# Designing a minibinder for dihydrofolate reductase

Target, dihydrofolate reductase from Gammaproteobacteria: MRTKWSSPAARSRSSGYKYCGTNVTLALIAAQANNHVIGKGDLIPWKVDGEQQLFKSITMGGTLIMGRKTHNSIGRPLPGRRTIVVTRNDKLKFNGCSVCNSLETALNRAEAFDQPIFIAGGGELYRQAIGKVEEIHLTTIDIEVEGDIYFPEVPKDFKIIDQQHYSTNFNYTYQLLRRN

Starting binder: SLEEKIDKLYEEMKKQYEKVGKKYDPLDPPWIKKLMKKADKFVAEDIYFFVLMILYYVQDEFPNSKDPDILEFIKILKEFAKVLQEYIEEENQ

Predicted complex (target, then binder):
Amino acid sequence: MRTKWSSPAARSRSSGYKYCGTNVTLALIAAQANNHVIGKGDLIPWKVDGEQQLFKSITMGGTLIMGRKTHNSIGRPLPGRRTIVVTRNDKLKFNGCSVCNSLETALNRAEAFDQPIFIAGGGELYRQAIGKVEEIHLTTIDIEVEGDIYFPEVPKDFKIIDQQHYSTNFNYTYQLLRRN
Amino acid sequence: SLEEKIDKLYEEMKKQYEKVGKKYDPLDPPWIKKLMKKADKFVAEDIYFFVLMILYYVQDEFPNSKDPDILEFIKILKEFAKVLQEYIEEENQ
């Protein structure tokens, strides 16, 4: 009979995501205002028609890594995606989600799936990850809003490789950025 | 044993997936196929999250289906998730 059904705790890994996946991308995915605000406290200060469908189409089948506050804003595991919540209190449980105490642990945990990995916020995880990612899926909504959480400055070695413009209740632009 | 139930439900899930995946384009995307192929190498917790990933996806794509094949797939996925959760909880005790 199979002995491989043991828990993840019995399975030790010493290396990062790069050693397990051959075509696994590591990306950020974010929506920001023109002034680079991504949030105010625990709130996302807009509701943009079509943005959720765009997020779904990009991330379907992949792994989402997000902070506790970002997960609480969503409220449930997203269909067709694996969610890993990063929180220092890794004894907390989130229904239908994995919990890790660091970005590095979350990345190692995600590698078993060999599927695209999307870091979906918040600001602290974006800051930790922006130097590591190969791609950034960045939506900019044509508004300026007050906020205290910002998307980090995009490093200069990223190029825009795809761009789409949308007009719903707001104008917004999706960009796929890839590191040279 | 729970391990025997897991082995049985895993085979049932694969069999039913082959049936519904041939029948419905939304259930034949590359990401399900890739994960289904790798599932033989997953530990129980990874299988658990894969099963939930599919279950919620099928429910979202087919919210009002009366097709016996879809209903059977959902039934298998729900039972498998339950048994996997029990196994993981016992192993962590």

All structures and binding outcomes described here are computed predictions, not measurements.

## Helix 3 and the loop before it

Problem: What happens when binder helix 3 takes both Glu45 to Gln and Asp60 to Glu?

Solution: Predicted affinity decreases sharply. In the starting binder, Glu45 forms a salt bridge with target Arg109, and Asp60 with target Lys56. Gln removes a charge, while Glu holds one farther from the backbone. The variant cannot be placed reliably on the target, and neither substitution can be blamed alone.

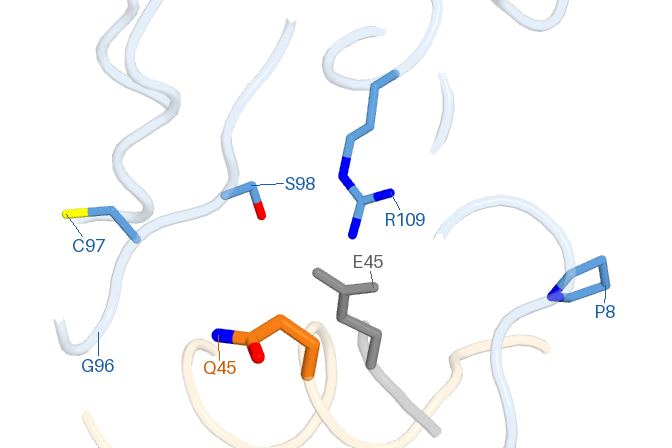
Binder Glu45 to Gln near target Pro8 and Arg109, with the old side chain gray, the new one orange and target residues blue. The close-ups each come from a single predicted structure, whose polar contacts are dashed; the text goes by what most predictions agree on, which may be fewer bonds.

Problem: How does Tyr57 to Arg, in the same binder helix, fare?

Solution: It is predicted to be very damaging. The tyrosine rests against target Met60 and Gly80, and no dependable binding mode emerges with arginine. A flexible, charged chain probably suits this uncharged patch poorly.

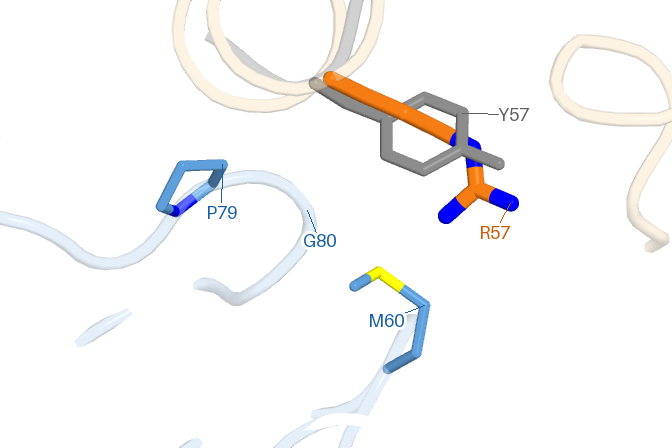
Binder Tyr57 to Arg, overlaid on the earlier pose beside target Met60 and Gly80.

Problem: What does Phe50 to Leu do in binder helix 3?

Solution: The variant comes out far behind in the prediction. Binder Phe50 lies against target Phe113. Leucine is hydrophobic too, but leaves the binder's placement uncertain, suggesting that the ring's size or shape matters.

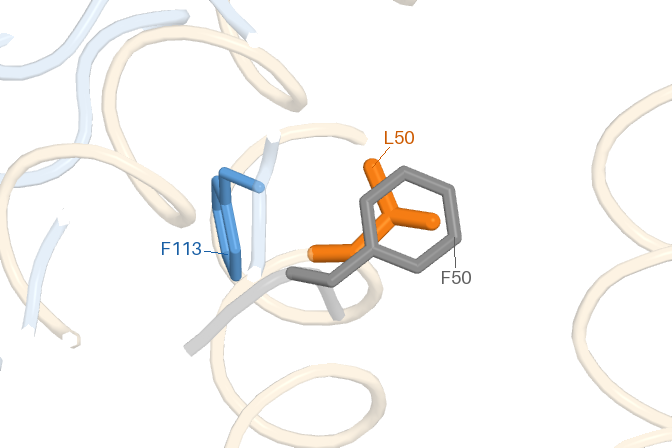
Binder Phe50 to Leu, overlaid beside target Phe113.

Problem: A helical turn earlier, what follows from binder Asp46 to Asn?

Solution: Predicted affinity falls steeply. The aspartate forms salt bridges with target Arg82 and Arg109 and touches target Phe113. Asparagine, similar in shape but neutral, gives no convincing complex, so the negative charge is probably needed.

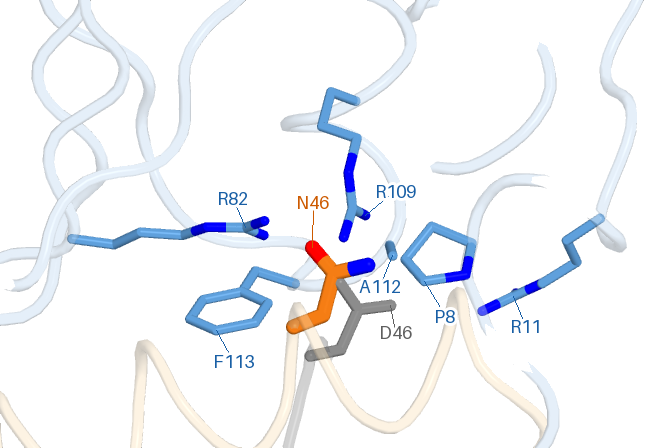
Binder Asp46 to Asn, overlaid among target Arg82, Arg109 and Phe113.

Problem: How does the binder respond to Phe42 to Glu, in the loop before helix 3?

Solution: The substitution is predicted to be very harmful. Binder Phe42 also leans on target Phe113, and the variant finds no clear seat on the target. Putting a carboxylate into this nonpolar cluster is likely to be costly.

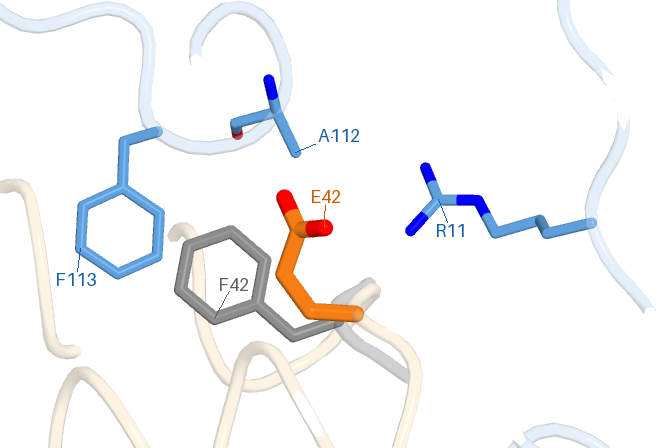
Binder Phe42 to Glu, overlaid near target Ala112 and Phe113.

Problem: What is the effect of binder Glu45 to Asp alone?

Solution: It is predicted to be tolerated, without a gain, so the starting binder remains the running best. The shorter acid loses contact with target Pro8 and only grazes target Arg109. Binder Ala44 and Tyr87 let go of target Trp5, while binder Lys34 gains a salt bridge to target Asp114. The bridge at position 45 seems dispensable, or its loss is offset.

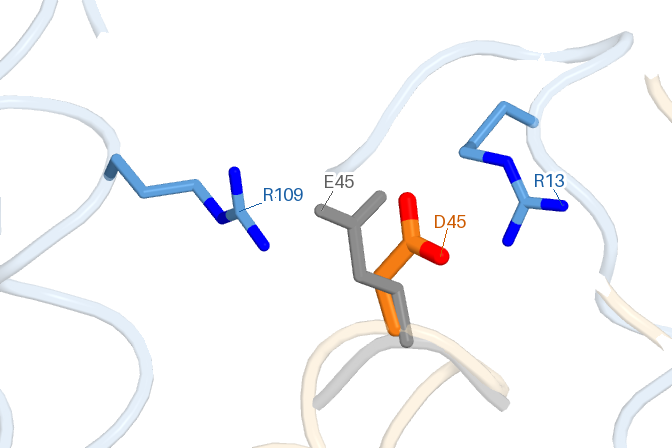
Binder Glu45 to Asp near target Arg13 and Arg109, with the old binder laid onto the new pose.

Problem: What comes of pairing Phe42 to Trp in the binder's loop with Met53 to Tyr in helix 3?

Solution: Predicted affinity decreases greatly, and no trustworthy arrangement remains. Both original residues touch target Phe113. Binder Met53 also fits against target Gly61, Gly80 and Arg81, with a backbone hydrogen bond to that Gly80. Bulkier rings may crowd these sites, though their separate effects are unknown.

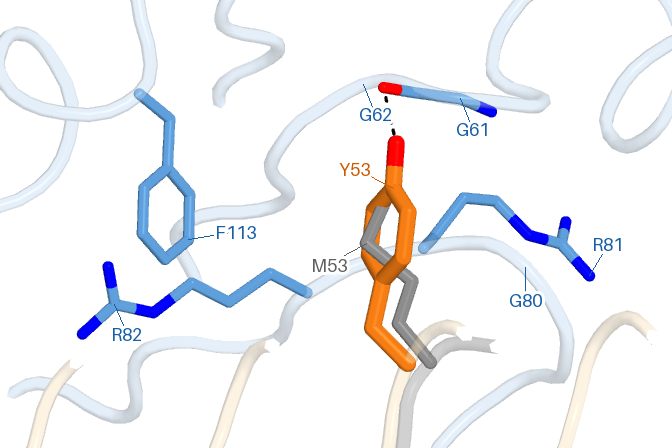
Binder Met53 to Tyr among target Gly61, Gly80, Arg81 and Phe113.

Problem: Farther along binder helix 3, how does Glu61 to Asp fare?

Solution: It lands far behind in the prediction, without a well-defined complex. The glutamate only brushes target Lys56. Aspartate keeps the charge with less reach, but so faint a contact does not explain so large a loss.

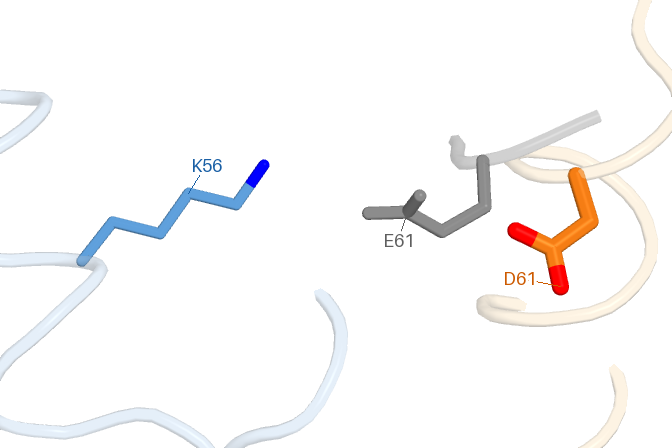
Binder Glu61 to Asp, overlaid near target Lys56.

Problem: What happens with binder Tyr57 to Phe plus Asn92 to Gln in helix 4?

Solution: The pair is predicted to be highly damaging and leaves the binding mode unresolved. Binder Asn92 has no consistent target contact, whereas Tyr57 meets target Met60 and Gly80. The missing hydroxyl is the likelier cause, but it is not tested alone, and no hydrogen bond from it to the target is evident.

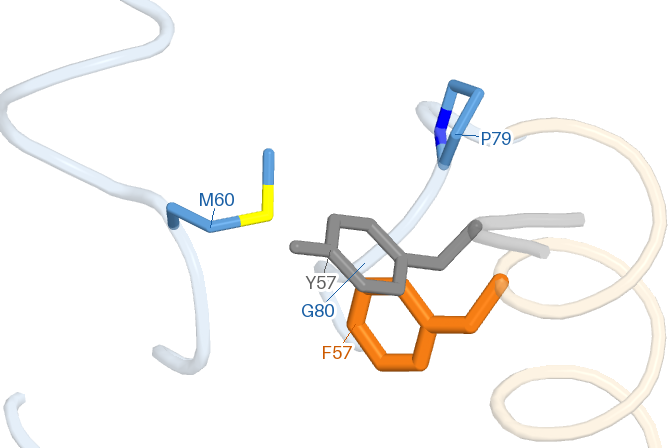
Binder Tyr57 to Phe, overlaid beside target Met60, Pro79 and Gly80.

Problem: How do Glu45 to Asp and Phe49 to Met perform together in binder helix 3?

Solution: They are predicted to be harmless but no better, and are not kept. Methionine retains the ring's contacts with target Arg82, Gly96 and Cys97, missing only Ser98. Binder Asp45 again scarcely reaches target Arg109, and binder Lys34 again pairs with target Asp114. A long nonpolar chain can apparently stand in for the ring.

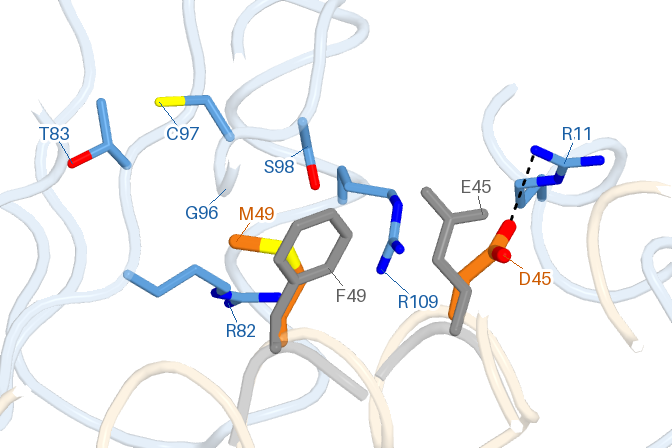
Binder Phe49 to Met and Glu45 to Asp near target Arg82, Gly96, Cys97 and Arg109.

## Around the target's N-terminal segment

Problem: What results from Asp40 to Leu in binder helix 2, with Val43 to Phe in the following loop?

Solution: Predicted affinity drops heavily. Binder Asp40 makes a backbone hydrogen bond to target Lys4, and binder Val43 sits against target Pro8 and Arg11. The variant has no reliable placement. Added hydrophobic bulk may disturb this turn, through either substitution or both.

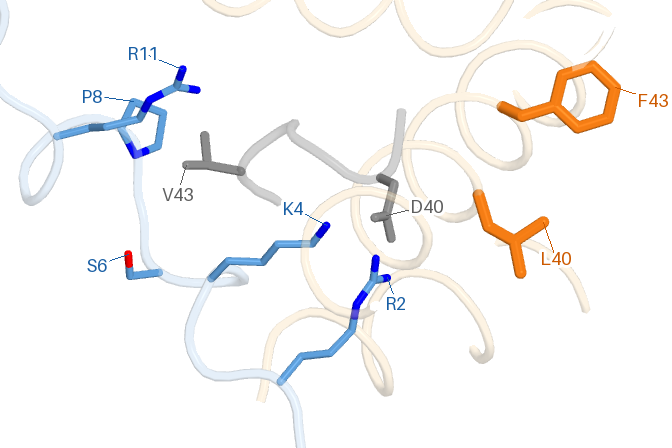
Binder Val43 to Phe and Asp40 to Leu, overlaid near target Lys4, Pro8 and Arg11.

Problem: What about binder Asp40 to Phe, with Ala44 to Leu at the start of helix 3?

Solution: This variant also trails far behind in the prediction, with its docking uncertain. The small alanine touches target Trp5, and the aspartate bonds to target Lys4. Both variants with a hydrophobic residue at binder position 40 fare badly, but each carries another substitution, so the cause stays open.

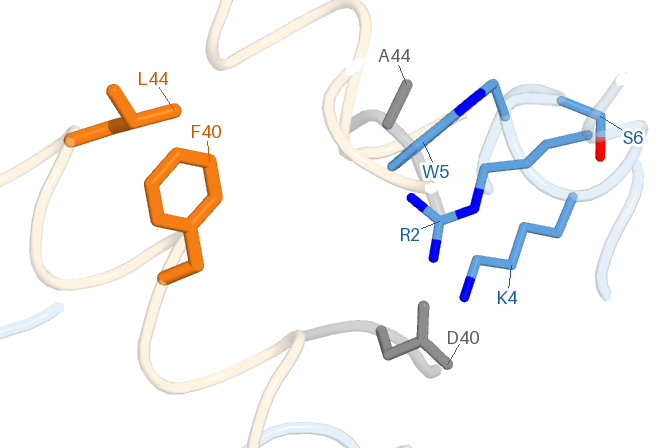
Binder Ala44 to Leu and Asp40 to Phe, overlaid near target Lys4 and Trp5.

Problem: What does Lys41 to Asn do at the end of binder helix 2?

Solution: Predicted affinity increases, and this variant becomes the running best. The lysine only skims target Arg11, and the asparagine has no lasting target contact. Removing a positive charge near a basic segment might ease repulsion, but direct contacts do not explain the gain.

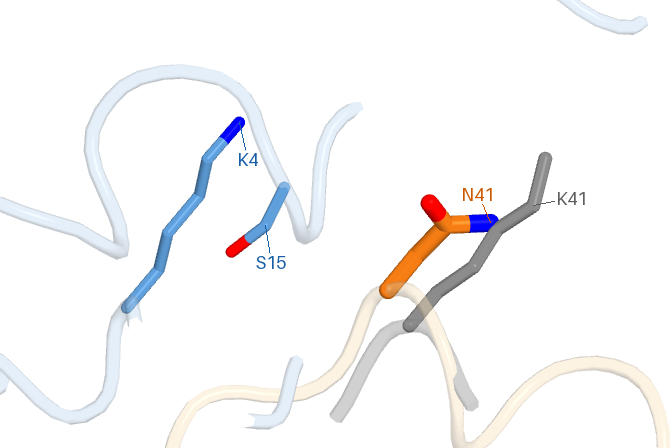
Binder Lys41 to Asn with target Lys4 and Ser15.

Problem: With Asn41 carried forward, how does Val43 to His in the binder's loop fare?

Solution: Predicted affinity is essentially unchanged, so valine stays. In the running best, it makes only glancing contact with target Trp5 and Pro8. Histidine settles against target Ser7 and Pro8, which suggests that closer packing here adds little.

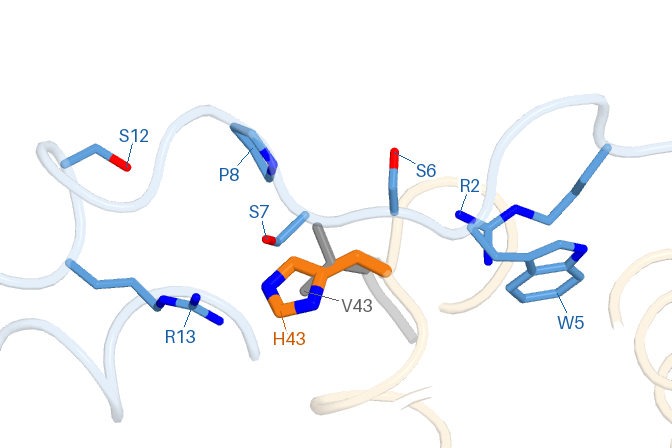
Binder Val43 to His near target Trp5, Ser7 and Pro8.

Problem: What follows from Tyr17 to Trp in binder helix 1, together with Ile47 to Lys in helix 3?

Solution: The pair is predicted to be advantageous, and both join Asn41 in the running best. Neither ring at position 17 steadily touches the target, and lysine gives up isoleucine's packing against target Trp5. Binder Phe50 regains contact with target Phe113, absent in the previous running best, while binder Met53 loses contact with target Arg82. The binder may be seated differently, but neither substitution can take sole credit.

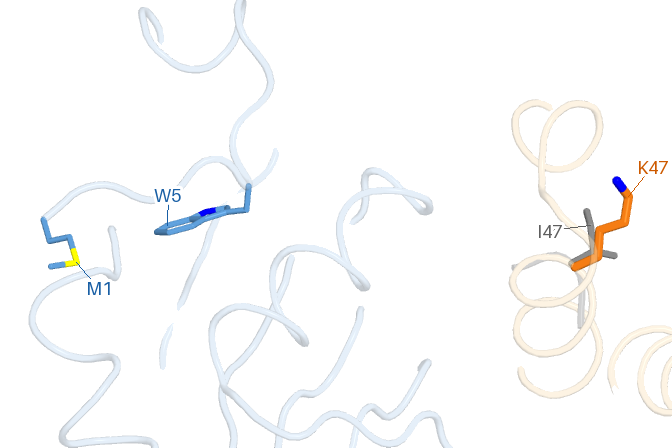
Binder Ile47 to Lys with target Met1 and Trp5.

## Nonpolar positions on helices 2 and 3

Problem: In this background, what does Leu35 to Ile do in binder helix 2?

Solution: It is predicted to be harmful and is dropped. Both isomers touch target Phe113 and Gln115, but neighboring binder Lys34 loses its salt bridge to target Asp114 and its hydrogen bond to that residue's backbone. Branching closer to the main chain may shift the helix enough to break those links.

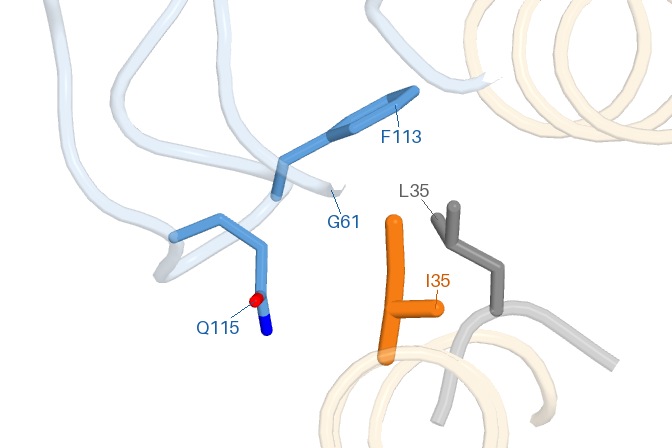
Binder Leu35 to Ile beside target Gly61, Phe113 and Gln115.

Problem: How does Phe49 to Thr in binder helix 3 compare with the running best?

Solution: It comes out behind in the prediction, so phenylalanine stays. The ring spans target Arg82, Gly96, Cys97 and Ser98, of which threonine reaches only Cys97. Binder Lys38 also loses its salt bridge to target Asp114. Given the earlier methionine variant, reach and nonpolar surface seem more important here than aromaticity.

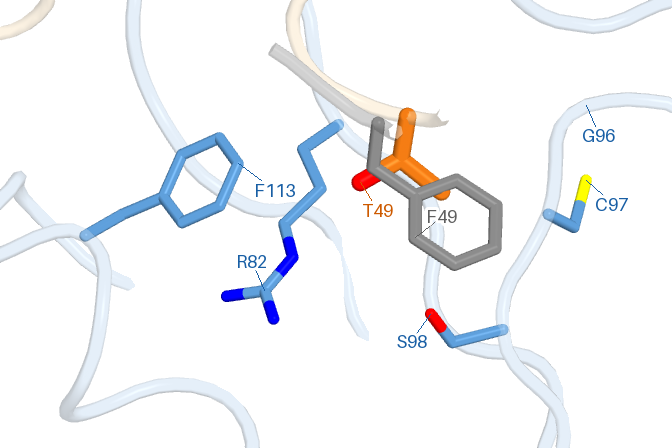
Binder Phe49 to Thr near target Arg82, Gly96, Cys97 and Ser98.

## The whole interface

The best design overall carries Tyr17 to Trp, Lys41 to Asn and Ile47 to Lys, and comes out far ahead of the starting binder in the prediction, with a confidently modelled interface.

Final binder: SLEEKIDKLYEEMKKQWEKVGKKYDPLDPPWIKKLMKKADNFVAEDKYFFVLMILYYVQDEFPNSKDPDILEFIKILKEFAKVLQEYIEEENQ

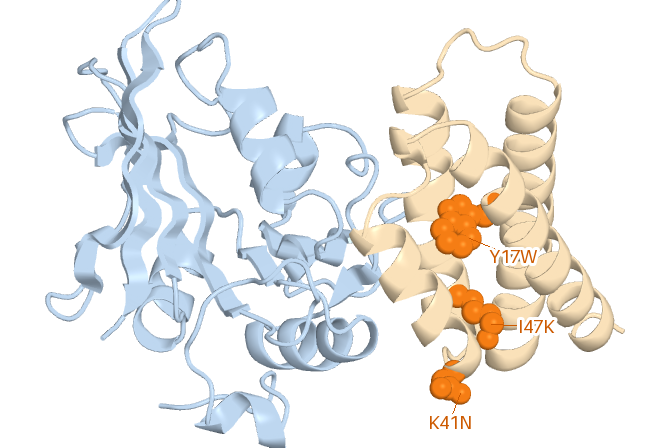
The final complex, with the target pale blue, the binder pale orange and side chains that differ from the start as orange spheres.

The predictions favor a nonpolar cluster around target Phe113, built from binder Leu35, Phe42, Phe50 and Met53. Beside it, they favor a negative charge at binder position 46, facing target Arg82 and Arg109, and a large nonpolar side chain at binder position 49. The rings of binder Trp31, Tyr56 and Tyr57 cover the target loops around Met60 and Pro77 to Gly80, though only Tyr57 is tested.

Charges complete the modelled interface: binder Lys34 and Lys38 pair with target Asp114, and binder Asp60 and Glu61 with target Lys56. Binder position 45 accepts either acid. The favored design has no steady contact with the target's N-terminal segment.

In the binder, the predictions argue against neutralizing Asp46, shrinking Phe50 or Glu61, and placing Glu at 42, Arg at 57, Thr at 49 or Ile at 35. Extra bulk at 42 and 53, large hydrophobic residues around 40, and Phe at 57 also look unfavorable, although that evidence comes only from paired substitutions.